# Designing a minibinder against an ester cyclase

The target is an ester cyclase from Actinomycetota.

Target sequence: MSLENNKALIRRLFEEVLPAGDPAAVPELVAPDFVDHNPLPGQIAGVDGIGYVVSTLHTAYPDLRFTVDDLVAEADRVVIRWTMRGTNTGPMFGQPPTGQSVEQTAIVIFGIAGGKIAERWASFSPRAG

Starting binder: MERSERRKEILRILDEFMEHADEMWKEYEENGFGDPDGRKELREFMENFLEVAELMQEMLDEQ

A model of the two together, with the target as the first chain:
């Protein structure tokens, strides 16, 4: 498994899959036994949990986009620093939309196994919006 | 990318990560540590921050 292939996998997740809001693409990128160490509220275990994340974010922010600020792979891990932007025009976690723009940064580490995303650790800044 | 450059990138990302920690600290100072939501956010941030920092340190030690 090459470091460039691992980076491409993460870039596709953030630049294609998440903005498209299509959870059907998730099994192409994410292992069935995926472990999320920092799950969203209500996120179920495994690969279906990432499907939940994709759908939840896209529902809340239909114009969701990510800027990949940094992307580095070493061994079987990839670090990404991203900036997420969108407008909260849909409900999230049982709350009505705020209509406000959001900008959030995070540093996320993905563990890669068998050419797929197998683990995630994340640290998020406060959400402004 | 050469390994020395990858290590420099990881170190730079750690520096950006410390800026996030400073921002979180300022946020809690402004909103008060007596706020239950603020205390929960700080605790979650600190737990996640330490875990992510440890993993990045492990990446610096890899070949």
């Amino acid at each position: 498994m090459s470091l460039e292939n691992n980076k491409a996998l993460i870039r596709r997740l953030f630049e294609e899959v998440l903005p498209a809001g299509d959870p059907a693409a998730v099994p192409e990128l994410v292992a069935p036994d995926f472990v999320d160490h920092n799950p969203l509220p209500g996120q179920i275990a495994g690969v279906d949990g990432i499907g939940y994340v994709v759908s939840t974010l896209h529902t809340a922010y239909p114009d969701l986009r990510f800027t990949v600020d940094d992307l580095v792979a070493e061994a079987d891990r990839v670090v990404i620093r991203w900036t997420m932007r969108g407008t909260n025009t849909g409900p999230m976690f049982g709350q009505p939309p705020t209509g406000q723009s959001v900008e959030q940064t995070a540093i996320v580490i993905f563990g890669i196994a068998g050419g797929k995303i197998a683990e995630r650790w994340a640290s998020f800044s406060p959400r402004a919006g | 990318m050469e390994r020395s450059e990858r290590r420099k990138e990881i170190l730079r990302i750690l520096d950006e990560f410390m800026e996030h920690a400073d921002e979180m600290w300022k946020e809690y100072e402004e909103n008060g540590f007596g706020d239950p939501d603020g205390r929960k956010e700080l605790r979650e941030f600190m737990e996640n921050f330490l875990e992510v920092a440890e993993l990045m340190q492990e990446m610096l030690d890899e070949q």

All structures and outcomes here are computed predictions, untested by experiment.

## Trial 1

Does M1R/L55W leave the binder gripping the target better or worse than the starting design?

Far worse, the prediction says, so both swaps are dropped. Binder Met1 only grazes target Glu4, while Leu55 rests on target Ile109 and Trp121. The variant cannot be placed reliably. Tryptophan may be too bulky there, though neither swap is tested alone.

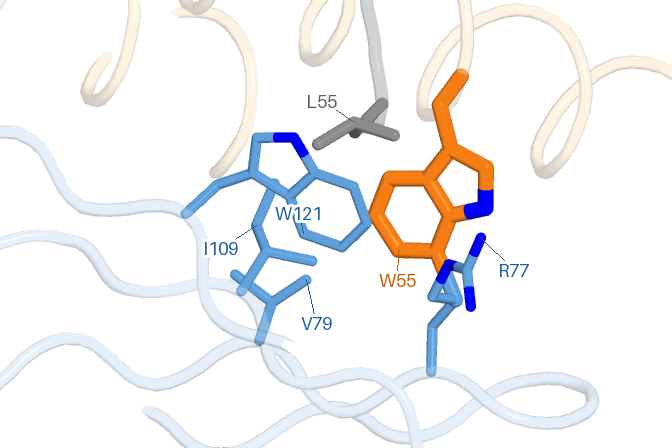
L55W, with the old side chain gray, the new one orange, and target Arg77, Val79, Ile109 and Trp121 blue. Here and below, any dashes link polar atoms that lie close in one sampled model; only those that persist from model to model count as bonds in the text.

## Trial 2

Is binding enhanced by R12Y/Q63V?

Yes, predicted binding is enhanced, and both swaps are kept. Binder Arg12 forms a salt bridge with target Asp70 but sits near the target's positive Arg81. Tyrosine lies against Asp70 instead, plausibly relieving that repulsion. At the binder's tail, Val63 meets target Glu74, where glutamine has no steady contact. Either swap could be responsible.

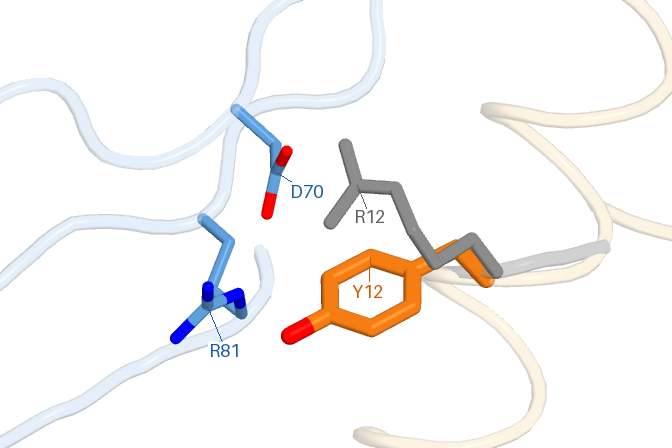
R12Y beside target Asp70 and Arg81.

## Trial 3

Would you agree that E51M/M56S binds better than the best design so far?

No, it is predicted to bind worse and is discarded. Binder position 51 trades its hydrogen bond to target Trp121 for added contact with Ile109, while position 56 loses its light touch on target Val79 and Ile109. Despite gains elsewhere, binder Leu55 leaves target Ile109 and Trp121, suggesting looser hydrophobic packing.

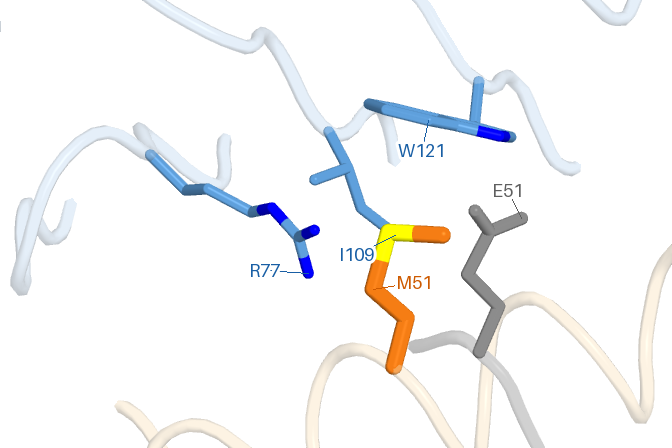
E51M near target Arg77, Ile109 and Trp121, with the old binder laid onto the new pose.

## Trial 4

Does binding survive I13W intact?

No, predicted binding weakens sharply, so isoleucine stays. On the binder's first helix, Ile13 nestles among target Asp70, Val72, Val79 and Ile107. Tryptophan yields no dependable pose, probably because its rings cannot fit that space.

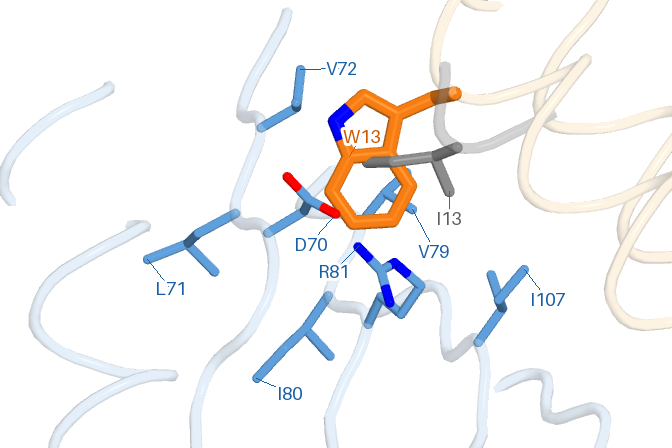
I13W among target Asp70, Val72, Val79, Arg81 and Ile107.

## Trial 5

What verdict describes the effect of I10R/E27M/V63H on binding?

Decline, predicted to be steep, and nothing is kept. Beforehand, binder Ile10, Glu27 and Val63 touch target Val72, Pro126 and Glu74, respectively; afterward, the binder's placement is uncertain. Putting charged arginine against a nonpolar valine is a likely cause, but the three effects cannot be separated.

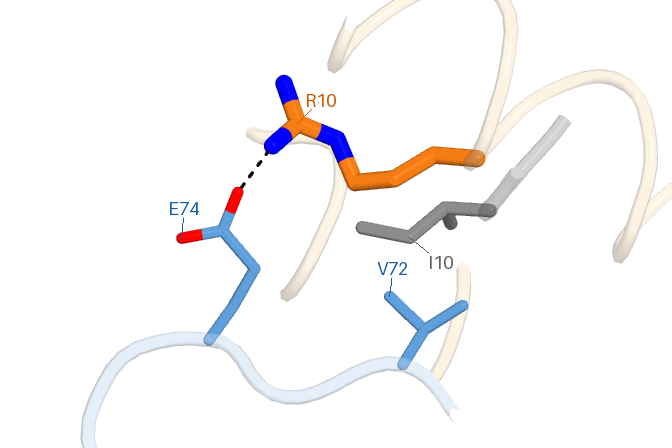
I10R beside target Val72 and Glu74.

## Trial 6

Can E27D/L55D be regarded as beneficial for engaging the target?

No, it is computed to be highly detrimental and is rejected. No convincing complex emerges. Aspartate shortens binder residue 27, which touches target Pro126, and replaces the leucine lying on target Arg77, Ile109 and Trp121. Burying a charge on that largely hydrophobic patch is probably costly, even with arginine nearby.

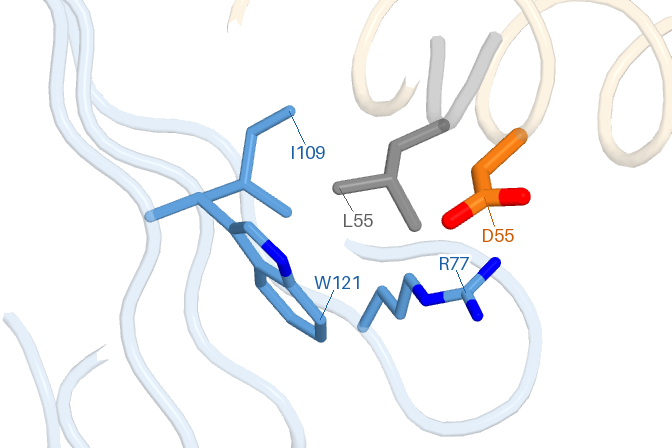
L55D laid onto the earlier design's pose, near target Arg77, Ile109 and Trp121.

## Trial 7

Does E58Q/M59F bind better or worse than the best design so far?

Much worse, as modelled, so neither swap stays. Binder Glu58 forms a salt bridge with target Arg77, and Met59 fits against target Glu74, Arg77 and Val79. The variant has no trustworthy pose. The lost charge, a rigid ring replacing a flexible chain, or both could be responsible.

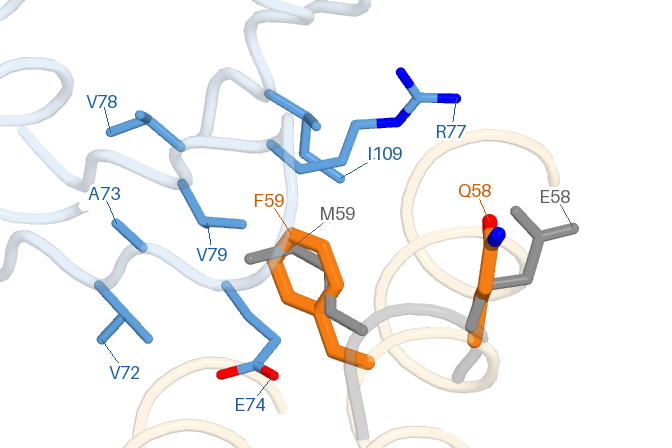
E58Q/M59F near target Glu74, Arg77 and Val79.

## Trial 8

Does E16I/E27I enhance binding?

Yes, it is expected to, and both swaps carry forward. Binder residue 16 gives up a salt bridge with target Arg81 but still leans on it. Binder Ile27 remains on target Pro126, now joined by binder Phe45. Nonpolar side chains may suit the proline ring and arginine's hydrocarbon stem, though each swap's share is unknown.

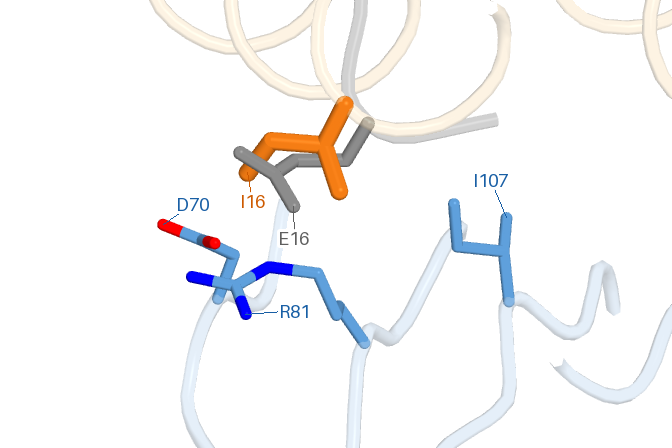
E16I near target Asp70, Arg81 and Ile107.

## Trial 9

Is it fair to claim that E62A improves on the best design so far?

Yes, it is predicted to bind better and is adopted. Binder Glu62 presses against target Glu74 and Ala75, which alanine only brushes. Removing one of two neighboring negative charges probably helps. Elsewhere, target Arg127 gains contact with binder Ile27 and a salt bridge with binder Glu30, and binder Met56 settles onto target Ile109.

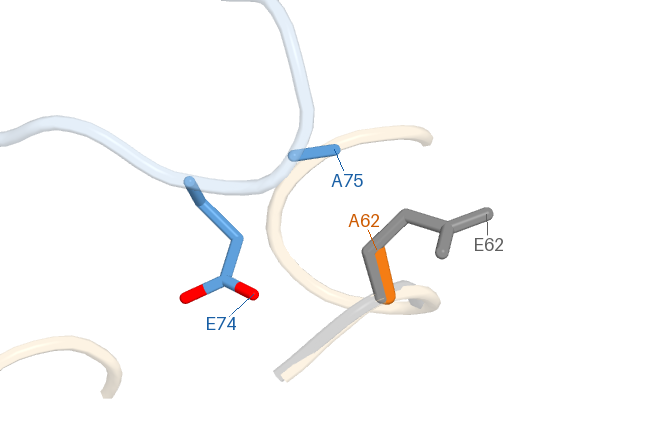
E62A beside target Glu74 and Ala75.

## Trial 10

Does binding come through M56G intact?

No, modelled binding weakens greatly, and methionine stays. Binder Met56 covers target Ile107 and Ile109, whereas glycine scarcely reaches Ile109. Binder Leu55 also loses that residue, and binder Ile27 and Glu30 lose target Arg127. Glycine likely leaves a cavity and may loosen the second helix, consistent with the earlier variant carrying serine here.

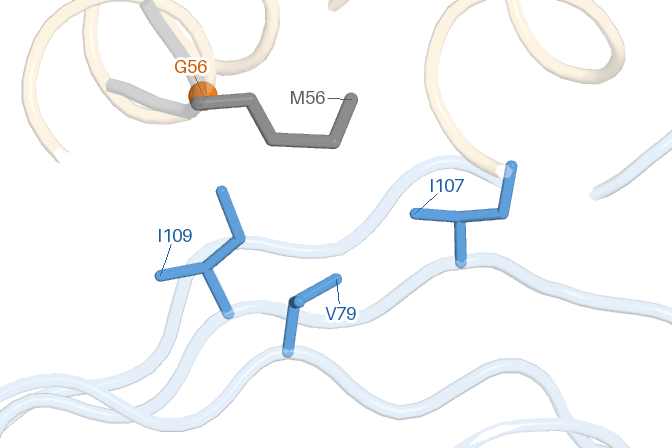
M56G facing target Val79, Ile107 and Ile109.

## Trial 11

What is the binding consequence of E9A/H20D/V52I?

Improvement, according to the prediction, and all three are kept. Binder Ala9 still touches target Val72. Binder Asp20 loses histidine's contact with target Ile107 but hydrogen-bonds to Ser125. Binder Ile52, one carbon larger than valine, extends from target Ile109 to Trp121, Ala122 and Ser123. Target Arg127 also switches its salt bridge from binder Glu30 to Glu19. Fuller packing and the new bond may both contribute.

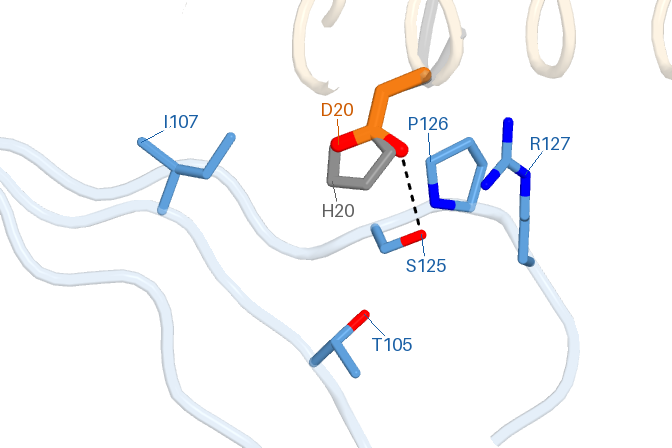
H20D near target Ile107, Ser125, Pro126 and Arg127.

## Trial 12

Is R3K beneficial for engaging the target?

No, it is predicted to be inconsequential and is not kept. Neither arginine nor lysine at binder position 3 contacts the target steadily, and the charge is unchanged.

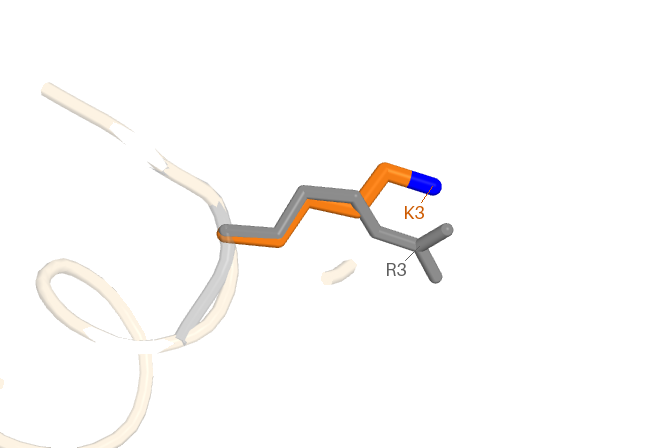
R3K, with no target residue close enough to be drawn.

## Trial 13

Does I27L leave binding better or worse?

Neither; computed binding looks about equal, so isoleucine remains. Both side chains rest on target Pro126, which seems to accept either shape. The salt bridge between binder Glu19 and target Arg127 disappears at no evident cost.

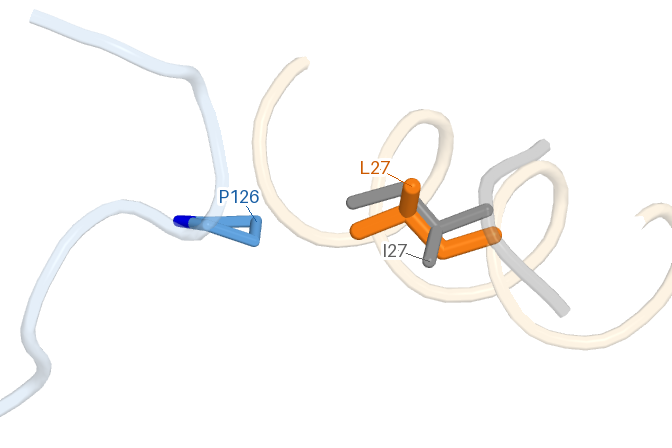
I27L against target Pro126.

## Trial 14

Is binding enhanced by D20K?

No, predicted binding is greatly diminished, and aspartate stays. Binder Asp20 hydrogen-bonds to target Ser125 and touches Pro126, while lysine merely skims Ser125. Binder Glu19 and Glu23 both lose target Arg127, and Glu23 also leaves target Pro126. A long, positive side chain may repel that arginine.

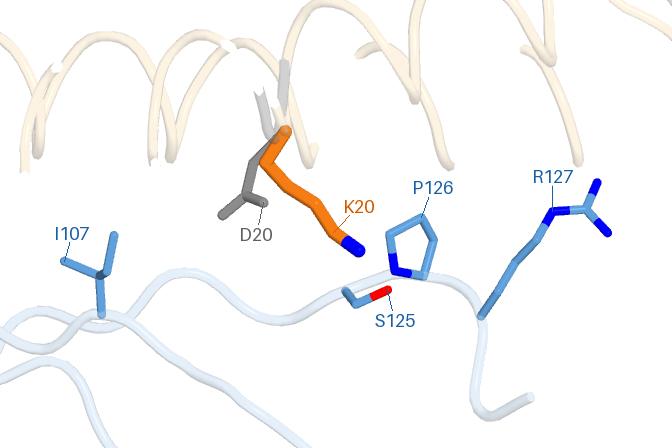
D20K near target Ile107, Ser125, Pro126 and Arg127.

## Trial 15

Would you agree that E51N makes a better binder than the best design so far?

Yes, it is modelled to bind better and is kept. Binder Glu51 lies against target Trp121 and hydrogen-bonds to it, yet asparagine hardly reaches it. Target Arg127 now pairs with binder Glu23 instead of Glu19. These contacts do not readily explain the gain.

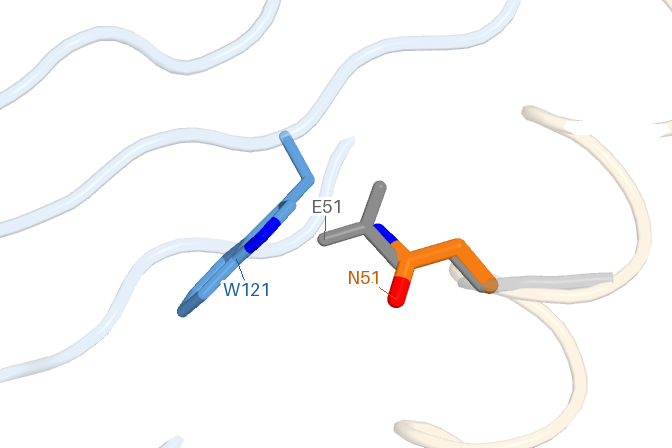
E51N beside target Trp121.

## Trial 16

Does binding survive I10L/R43E/N48K intact?

No, it weakens in the prediction, and the swaps are dropped. Binder Leu10 retains target Val72, although binder Arg6 loses it, and position 43 has no steady contact either way. Binder Asn48 hydrogen-bonds to target Asn38 and the Ala122 backbone; lysine only touches Asn38. Losing those bonds is a plausible but unproven cause.

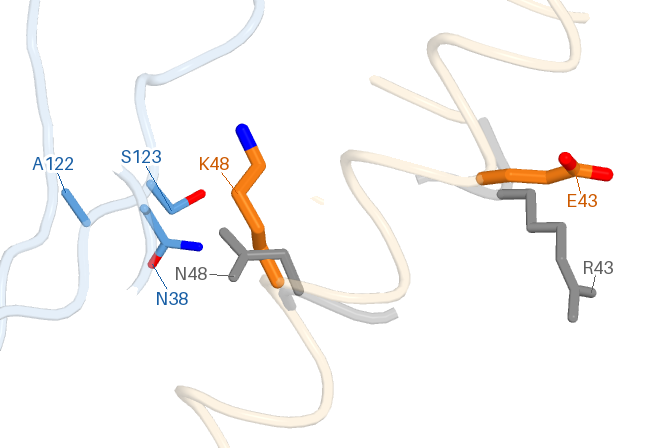
R43E/N48K, with target Asn38, Ala122 and Ser123.

## Trial 17

Which word sums up the effect of I27E/E30P/N48D on binding?

Decline, a large one as computed, so none is adopted. Binder residue 27 loses most of its contact with target Pro126 and Arg127. Binder Pro30 forfeits a salt bridge to that arginine and may distort the first helix. Binder Asp48 still bonds to target Asn38 but not the Ala122 backbone, perhaps because it lacks asparagine's hydrogen-bond donor. Any of these could matter.

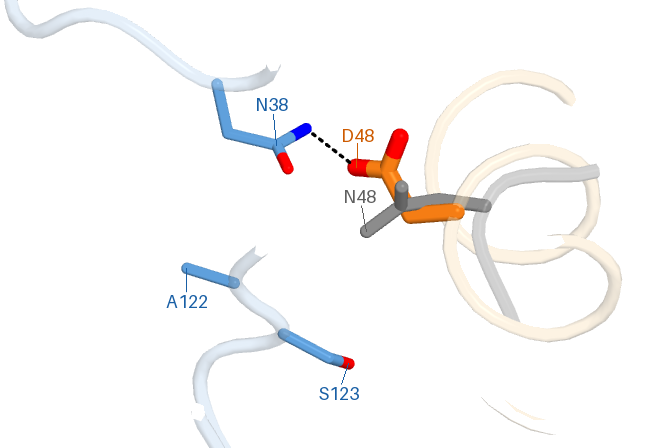
N48D near target Asn38, Ala122 and Ser123.

## What does this target want from a binder?

The best design overall comes from trial 15. It carries E9A/R12Y/E16I/H20D/E27I/E51N/V52I/E62A/Q63V, has a confidently modelled interface, and is predicted to bind far better than the start.

Final binder: MERSERRKAILYILDIFMEDADEMWKIYEENGFGDPDGRKELREFMENFLNIAELMQEMLDAV

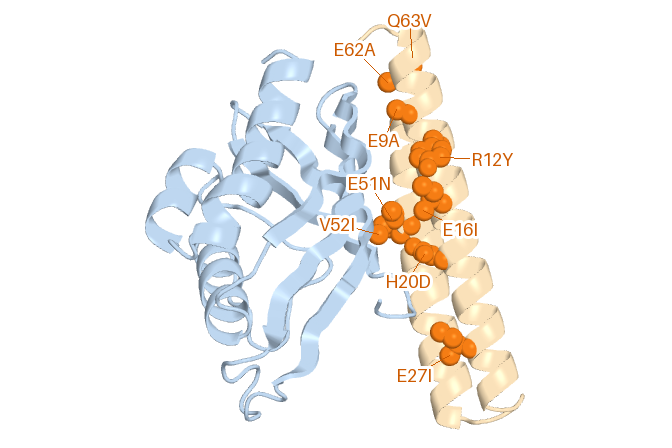
The final complex, with the target pale blue, the binder pale orange and side chains that differ from the start as orange spheres.

The predictions favor a closely fitted hydrophobic core. Binder Ile10, Ile13, Phe17, Ile52, Leu55, Met56 and Met59 cover the target's strands around Val72, Val79, Ile107, Ile109 and Trp121. Variants with aromatic rings at binder positions 13, 55 or 59, charges at 10 or 55, or tiny residues at 56 fare poorly, though only I13W and M56G are tested alone.

Along the target's Ser125–Arg127 loop, they favor aspartate over lysine at binder position 20, isoleucine or leucine at 27, and glutamates within reach of target Arg127. Binder Asn48's hydrogen bonds and Glu58's salt bridge to target Arg77 also appear worth keeping, on the evidence of combined swaps.

At the rim, the predictions favor uncharged binder residues: tyrosine at 12 and isoleucine at 16 near target Asp70 and Arg81, each introduced alongside another swap, and alanine at 62 beside target Glu74. They also prefer asparagine to glutamate at 51, for unclear reasons. Overall, they suggest avoiding like charges across the interface, and side chains that overfill or hollow out the core.